# Side-chain replacements in a nanobody modelled against an alpha/beta hydrolase

The target is an alpha/beta hydrolase from Streptomycetaceae, and the sequence used may represent just one of its domains. The starting binder, a nanobody (VHH), sits against a site near the target's N-terminus, comprising a short strand, the loop after it and neighbouring surface loops. All structures and binding outcomes here come from prediction rather than measurement.

Target sequence: MTASALHYEHPWIGRDVEDTATGRRGTLRAIAPDGDRPRPVAWLLPSGGGKEWTTDPEVLADPAPVT

Starting nanobody: QVQLVESGGGLVQAGGSLRLSCAVSGRLLSTDGIGWFRQAPGKEREFVATISRDGLLMLYADSVKGRFTISRDTAKNMVFLQMNSLKIEDTALYYCAVLPWDGGYPDDLESLVDYWGQGTQVTVSS

Backbone model:
Amino acid sequence: MTASALHYEHPWIGRDVEDTATGRRGTLRAIAPDGDRPRPVAWLLPSGGGKEWTTDPEVLADPAPVT
Amino acid sequence: QVQLVESGGGLVQAGGSLRLSCAVSGRLLSTDGIGWFRQAPGKEREFVATISRDGLLMLYADSVKGRFTISRDTAKNMVFLQMNSLKIEDTALYYCAVLPWDGGYPDDLESLVDYWGQGTQVTVSS
């Protein structure tokens, strides 16, 4: 079984969330593996553009309301 | 001690829908996930879907993505598998399972299962 045979879902994908590990906010783009890590990570986009970062899905909080 | 009771299996025509339920009794660890596996005749048991304890992270096998939805009702200790657009190849004995799952890759998720239910039969006919 390979990573391409599996699909992660999270109800906050597409929403602005807080990464409580860093105190930053960003848009949750995806839950997906990062290289050879044993667990998937959350991929976050900063508002206004810039470099995407990763964090643990378990530390995500405070999703912005859906408009 | 944990007990799992599946229900909702039956005979359904291809293209139809069926909702499986799993009643979970006993105390779960904070890292425990609840999942569904299935075994068709003559095949190895395979992963179908799993949901984290908090209900926020779900993982699906590619073969069921977009057709099956796992969910849970934490207040009632219930986990559900909504199966839509059923195909003949979905015919199998479906098992509810408790396993330590923190979102990791399921290279060998079956070997991690702590508790299995008895299984509920789903039969899809043409």
């Amino acid at each position: 079984m390979t990573a391409s045979a599996l699909h992660y879902e999270h109800p906050w994908i597409g929403r602005d969330v807080e990464d409580t590990a860093t105190g930053r906010r960003g848009t949750l783009r995806a839950i997906a593996p990062d290289g050879d890590r044993p667990r998937p990570v959350a991929w976050l986009l900063p508002s206004g553009g810039g470099k995407e970062w990763t964090t643990d899905p378990e530390v995500l909080a405070d999703p912005a309301p859906v408009t | 001690q944990v007990q799992l009771v599946e229900s909702g299996g039956g005979l359904v025509q291809a293209g139809g829908s069926l909702r499986l339920s799993c009643a979970v009794s006993g105390r779960l660890l904070s890292t425990d996930g609840i999942g569904w596996f299935r075994q068709a005749p003559g095949k190895e048991r395979e992963f179908v879907a799993t949901i984290s304890r908090d209900g926020l992270l779900m993982l699906y096998a590619d073969s069921v993505k977009g057709r099956f939805t796992i969910s849970r009702d934490t207040a009632k200790n219930m986990v559900f598998l909504q199966m839509n657009s059923l195909k003949i190849e979905d015919t199998a004995l479906y098992y509810c399972a408790v396993l330590p799952w923190d979102g990791g890759y399921p290279d060998d998720l079956e070997s991690l299962v702590d508790y299995w239910g008895q299984g509920t039969q789903v039969t899809v006919s043409s």

Numbering is sequential along each chain and follows no antibody scheme. In the starting model, the binder's CDR2 and adjoining framework run alongside the target's strand, Leu6 to Glu9, with backbone hydrogen bonds pairing binder Met58, Tyr60 and Asp62 with target Glu9, His7 and Ala5, respectively. CDR3 reaches target Ala3, Tyr8 and Arg39. Each mutant is made from, and compared with, the best design so far.

## 1. L59T/G103P/G104D/Y105P

The prediction flags L59T/G103P/G104D/Y105P for a possible affinity loss. Beforehand, binder Leu59 in CDR2 rests against target Leu6, His7 and Tyr8. In CDR3, the backbones of Gly103 and Gly104 hydrogen-bond to target Tyr8, and Tyr105 meets target Ala3. The mutant cannot be placed reliably. Proline restricts the backbone and lacks an amide hydrogen, so CDR3 may be distorted, but no single replacement can be blamed. The starting design is retained.

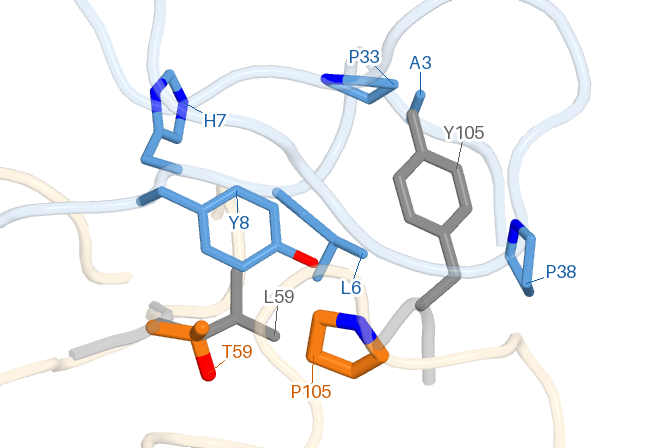
Y105P and L59T, laid onto the earlier pose near target Ala3, Leu6, His7 and Tyr8, with old side chains gray, new ones orange and target residues blue. Only one of the repeated predictions is pictured each time, with dashes for its possible hydrogen bonds; the text follows the consensus of the predictions, so the two can differ.

## 2. L56N

With L56N, the binder may well bind less avidly, according to the prediction. Binder Leu56 in CDR2 lies against target His10, Pro11 and Trp12, whose rings offer a largely nonpolar surface. Asparagine is similar in size but polar, and probably covers that surface poorly. The mutant's pose is uncertain, and Leu56 stays.

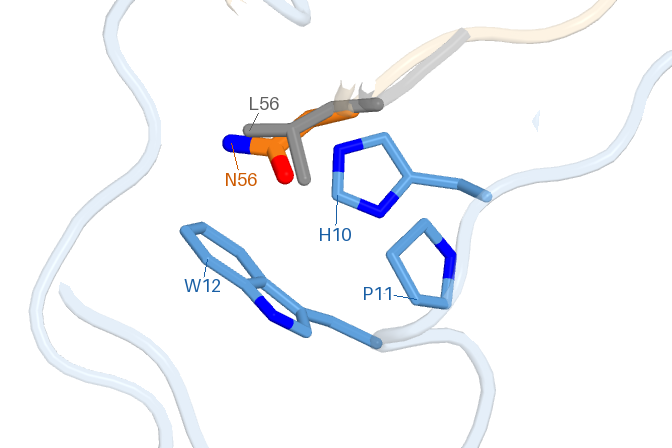
L56N beside target His10, Pro11 and Trp12.

## 3. L56S

L56S is predicted to render the binder less potent at binding than the best design so far. Serine offers only a short hydroxyl-bearing side chain where leucine reaches the target's His10–Trp12 loop, and no dependable pose emerges. Lost nonpolar contact is again a plausible cause, and the replacement is dropped.

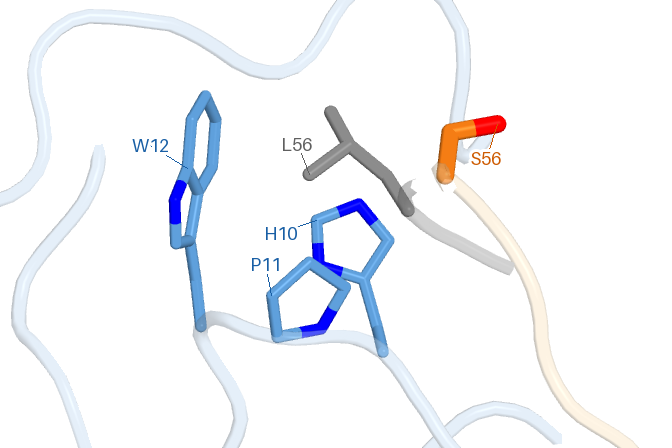
L56S with target His10, Pro11 and Trp12.

## 4. L56G

L56G draws a flag for a predicted loss of affinity. Glycine removes the side chain that meets target His10, Pro11 and Trp12, and the binder's placement becomes unclear. Since glycine adds no polar group, the common factor in these substitutions appears to be the missing leucine surface. Leu56 is kept.

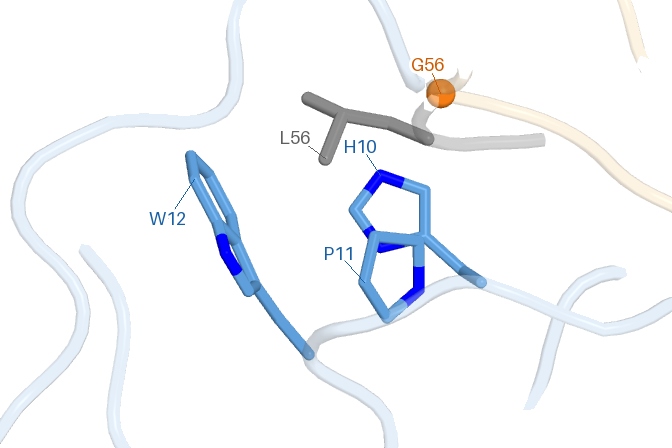
L56G next to target His10, Pro11 and Trp12.

## 5. L56S/L59G/Y105F/P106I

With L56S/L59G/Y105F/P106I, the binder is expected to bind less avidly. Both CDR2 leucines lose their bulk, removing side chains that face target Leu6–Tyr8 and His10–Trp12. In CDR3, Tyr105, which touches target Ala3, loses its hydroxyl, while Pro106 has no persistent contact to lose. No reliable pose results. L56S is unfavorable alone and may suffice to explain this, leaving the other effects unknown. None is carried forward.

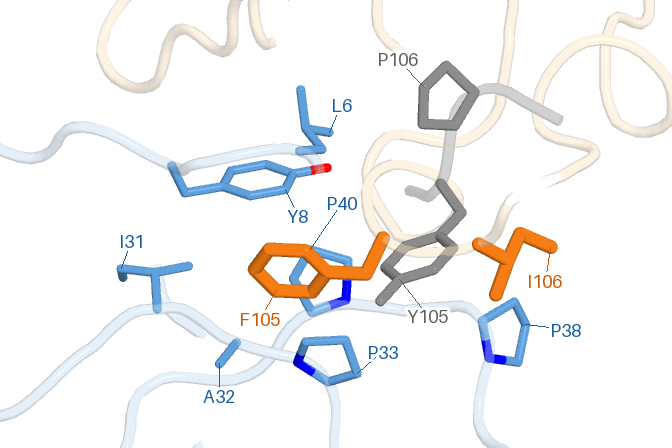
Y105F and P106I near target Leu6, Tyr8, Ile31, Pro33 and Pro38.

## 6. L59T

L59T may leave the binder about as potent in predicted binding as the best design so far. Threonine is shorter and more polar than the leucine lying against target Leu6, His7 and Tyr8, but its β-branching suits an extended backbone. The mutant's pose is too uncertain for contacts to explain the tie. Leu59 remains.

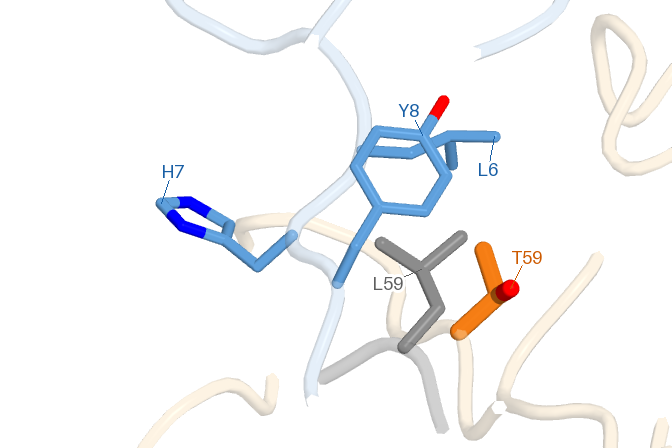
L59T alongside target Leu6, His7 and Tyr8.

## 7. W101R

For W101R, the prediction flags little or no change in affinity. Binder Trp101 in CDR3 only grazes target Tyr8. Arginine lies against target Glu58 and forms a salt bridge with it, but also approaches the like charge of target Arg39. Attraction and repulsion may roughly cancel on this mixed-charge surface. Trp101 is retained.

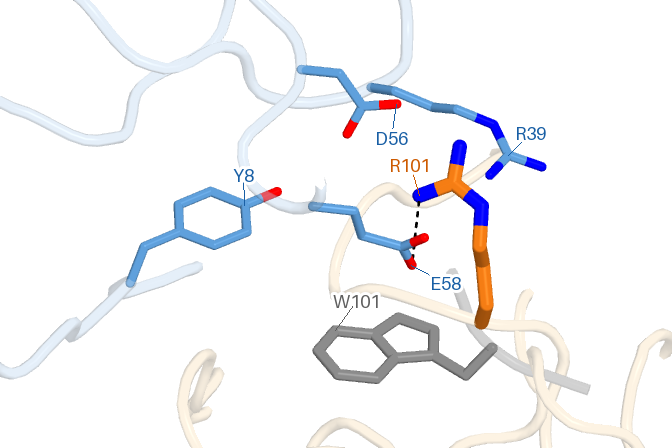
W101R among target Tyr8, Arg39, Asp56 and Glu58.

## 8. L56D/L57E/D102Y/G103L

With L56D/L57E/D102Y/G103L, the modelled binder may well hold the target less avidly. Carboxylates replace binder Leu56, against target His10–Trp12, and Leu57, against target Tyr8 and Ile31. CDR3 loses the charge behind Asp102's salt bridge to target Arg39, and gains bulk at Gly103, whose backbone bonds to target Tyr8. The pose is unresolved. Burying charges on nonpolar surfaces is probably costly, although the effects cannot be separated. The set is discarded.

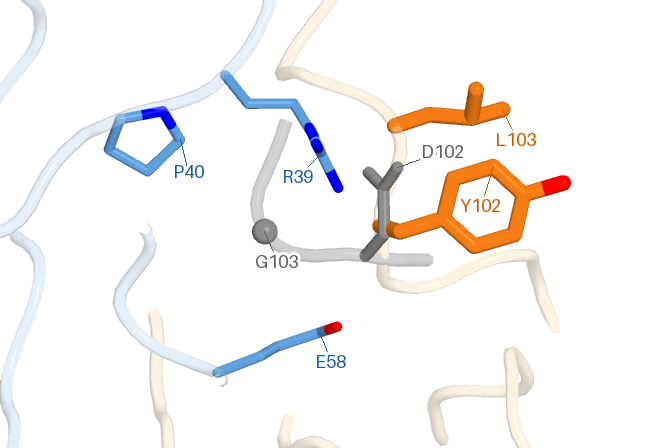
D102Y and G103L, laid onto the earlier pose near target Arg39, Pro40 and Glu58.

## 9. L59V

L59V is predicted to make the binder more potent at binding than the best design so far. Binder Val59 keeps leucine's contacts with target Leu6 and Tyr8 but not His7. Elsewhere, target Tyr8 loses its contact with binder Leu57 and its hydrogen bond to binder Gly103, so added contacts do not explain the gain. A compact, nonpolar, β-branched residue may simply fit the paired strands better. L59V is carried forward.

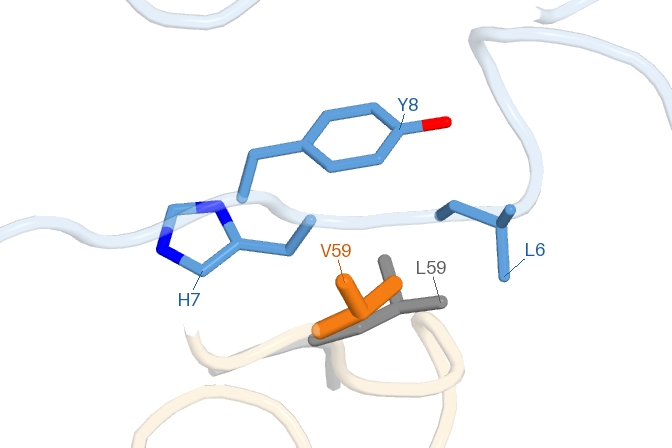
L59V against target Leu6, His7 and Tyr8.

## 10. D54R

D54R is flagged for a large predicted affinity loss. Binder Asp54 in CDR2 has no lasting contact with the target. Arginine reverses its charge and lengthens the side chain, and the complex no longer settles into a credible pose. The contacts do not explain the loss, and Asp54 stays in the best design so far.

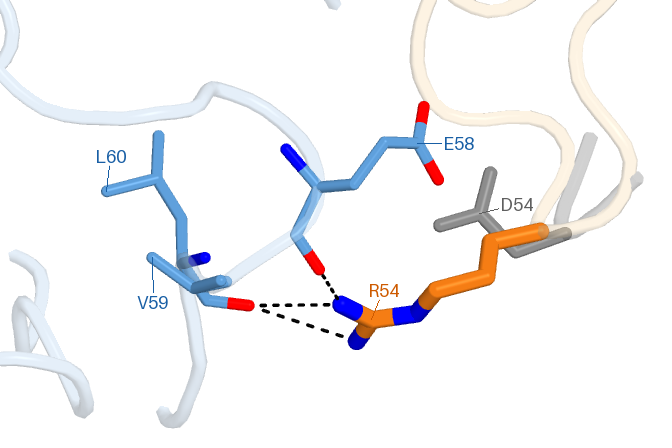
D54R near target Glu58, Val59 and Leu60.

## 11. L109I

With L109I, the binder is expected to bind much as before. Neither leucine nor isoleucine at this CDR3 position touches the target consistently, and the exchange preserves size and hydrophobicity, which fits a neutral result. The replacement is not adopted here.

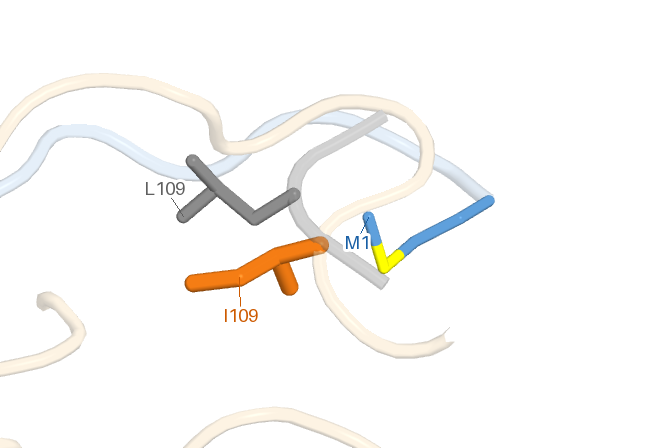
L109I with target Met1.

## 12. G103D

G103D may leave predicted binding about as potent as in the best design so far. In the Val59 background, binder Gly103 merely brushes target Arg39 and Pro40. Aspartate could in principle pair with Arg39, but it only skims that residue and forms no salt bridge. Gly103 is kept.

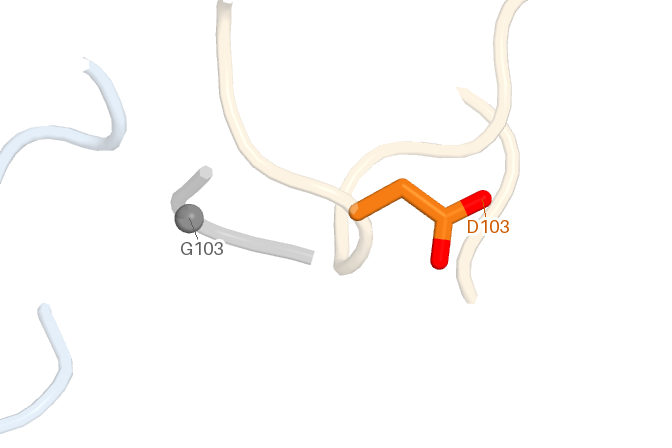
G103D, with the old binder laid onto the new pose and no target residue close enough to draw.

## 13. M58W

The prediction flags M58W for a large drop in affinity. Binder Met58 in CDR2 lies against target Glu9 and shares a backbone hydrogen bond with it. With tryptophan, no trustworthy pose is found. The bulky, rigid indole may crowd the edge of the target's strand and disturb the pairing. Met58 remains.

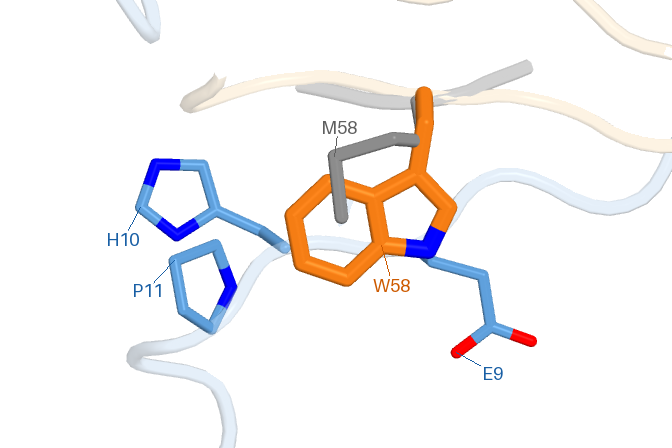
M58W beside target Glu9, His10 and Pro11.

## 14. S52G/D54R/M58H/L109I

With S52G/D54R/M58H/L109I, the binder may well bind more avidly, by prediction. Binder positions 52 and 54 previously lack stable contacts. Now Gly52 lightly touches target Glu58, and Arg54 hydrogen-bonds to the backbone of target Glu58 and Leu60. His58 preserves the backbone bond to target Glu9 without methionine's side-chain contact, while Ile109 still has no regular partner. In CDR3, Trp101 gains contact with target Glu58, and Asp102 with target Arg39.

D54R alone is strongly unfavorable and L109I alone is neutral, so the combination evidently matters. Gly52 or His58 may let arginine reach the target's backbone carbonyls, but no mutant isolates this. All four replacements are carried forward.

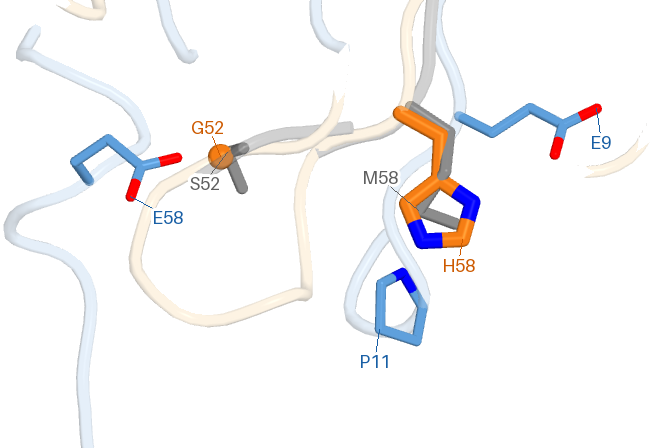
M58H and S52G with target Glu9, Pro11 and Glu58.

## 15. R53H/R54E/L57I/D102G

R53H/R54E/L57I/D102G is predicted to render the binder less potent at binding than the best design so far. Binder His53 still touches target Glu58 but loses arginine's salt bridge. Glu54 gives up Arg54's bonds to the target backbone, instead lying against Glu58 and bonding to it through its own backbone. Ile57 keeps target Ile31 and exchanges Pro57 for Glu58, while binder Leu56 also gains Glu58, both forming backbone hydrogen bonds to it. Gly102 loses the salt bridge to target Arg39 and scarcely reaches Pro40. The new contacts apparently fail to offset the weaker charge pairing, though individual effects are unresolved. The set is not retained.

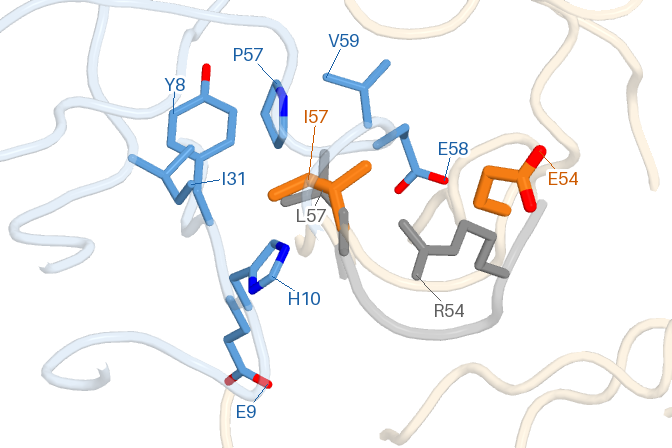
L57I and R54E near target Ile31, Pro57, Glu58 and Val59.

## 16. R53H/L56I/L57N/D107L

R53H/L56I/L57N/D107L carries a flag for a large predicted affinity loss. The binder gives up Arg53's salt bridge to target Glu58, reshapes the side chain facing target His10–Trp12, and places a polar amide where Leu57 meets target Ile31 and Pro57. Asp107 in CDR3 has only marginal contact with target Met1. The mutant has no dependable placement. Disruption of CDR2 is plausible but cannot be assigned to one replacement, and none is kept.

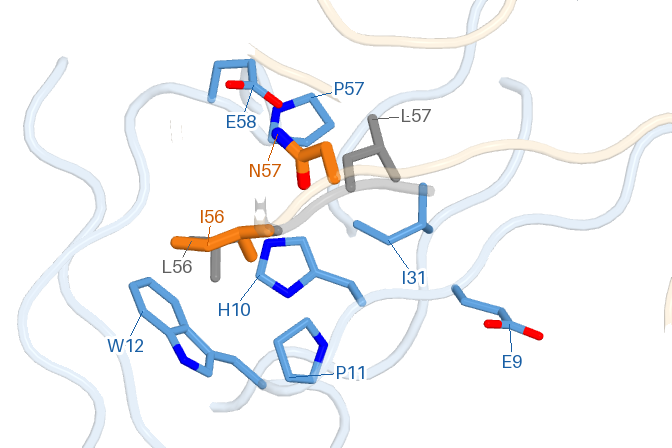
L56I and L57N, laid onto the earlier pose near target His10, Pro11, Trp12, Ile31 and Pro57.

## 17. V59L

With V59L, the binder is expected to bind far less avidly. This reversion restores the longer leucine where binder Val59 sits against target Leu6 and Tyr8, and the pose becomes uncertain. The direction agrees with mutant 9, and the larger effect suggests that the remodelled CDR2 tolerates leucine less well. Val59 stays.

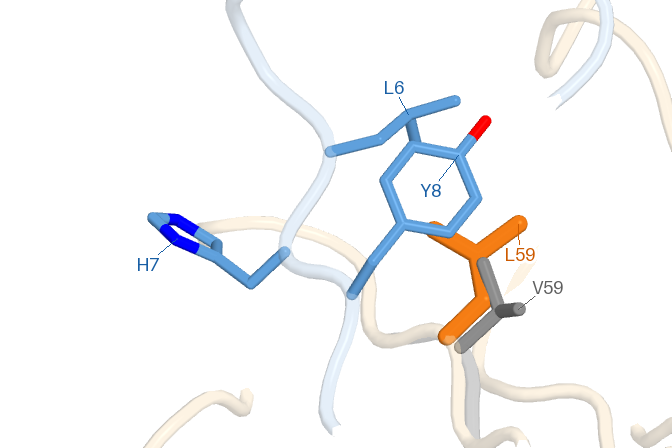
V59L facing target Leu6, His7 and Tyr8.

## 18. V59T

V59T may leave the binder equally potent in predicted binding, relative to the best design so far. Threonine resembles valine in shape and keeps the contacts with target Leu6 and Tyr8. Binder Trp101, Asp102 and Pro106 lose contacts with target Glu58, Arg39 and Ala3, respectively, and Asp102 nears the like charge of target Asp56, at no evident net cost. Compact branching seems sufficient in this background, although threonine only ties with leucine in mutant 6. Val59 is retained.

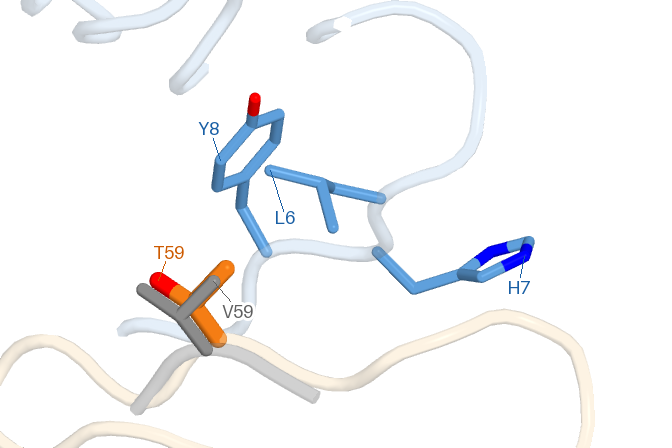
V59T against target Leu6, His7 and Tyr8.

## 19. P100N

The prediction flags P100N for a large affinity gain. Neither proline nor asparagine at this CDR3 position makes a steady target contact, but the surrounding interface shifts. Binder Trp101 trades target Glu58 for Pro38, Pro106 gains target Arg37, and Tyr105 leaves target Pro38. In CDR2, Leu57 moves from target Ile31 to Pro40. Removing proline's backbone constraint may allow CDR3 to settle against the target's Arg37–Pro40 loop. P100N is carried forward.

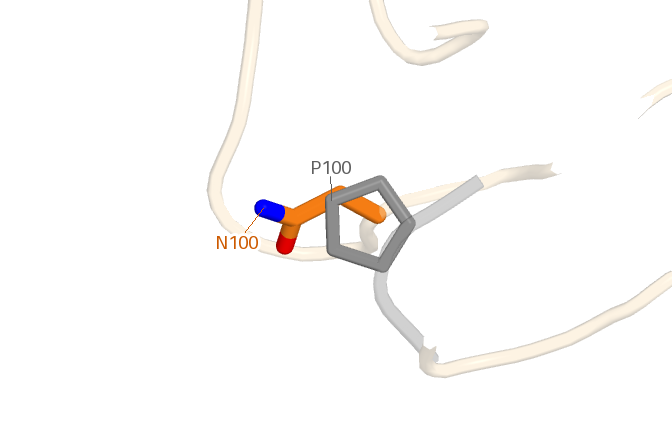
P100N, with the old binder laid onto the new pose and no target residue near enough to draw.

## Final design

The best design overall is mutant 19, which carries S52G/D54R/M58H/L59V/P100N/L109I. It is predicted to bind far better than the starting nanobody, and its interface is modelled with confidence.

Final sequence: QVQLVESGGGLVQAGGSLRLSCAVSGRLLSTDGIGWFRQAPGKEREFVATIGRRGLLHVYADSVKGRFTISRDTAKNMVFLQMNSLKIEDTALYYCAVLNWDGGYPDDIESLVDYWGQGTQVTVSS

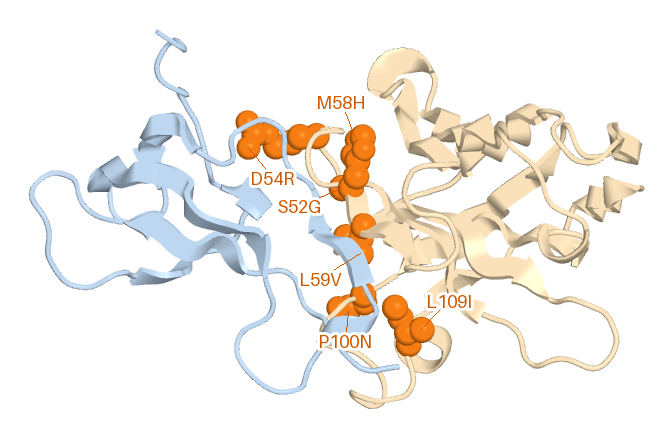
The final complex, with the target pale blue, the binder pale orange and side chains that differ from the start as orange spheres.

## What the predictions favor at this site

The predictions favor a binder that pairs with the target's N-terminal strand. Binder His58, Tyr60 and Asp62 make backbone hydrogen bonds to target Glu9, His7 and Ala5, supported by framework Phe47 against target Leu6 and Lys65 against target His7. Position 59 suits compact, β-branched valine, or threonine in the later background. Position 56 favors leucine over the target's His10–Trp12 rings, and Leu57 supplies nonpolar contact with target Pro40 and Pro57.

Around target Glu58, the favored design presents Arg53 and Arg54, the latter succeeding only in the set containing Gly52 and His58. In CDR3, asparagine is preferred to proline at position 100, apparently for conformational reasons. Binder Trp101 then covers target Pro38–Pro40, the backbones of Trp101 and Gly103 bond to target Arg37, and Asp102 forms a salt bridge with target Arg39.

The predictions argue against small or polar residues at binder position 56, tryptophan at 58, a return to leucine at 59, and Arg54 introduced alone. They also disfavor combinations that strip nonpolar side chains from CDR2 or remove the charged partners of target Arg39 and Glu58.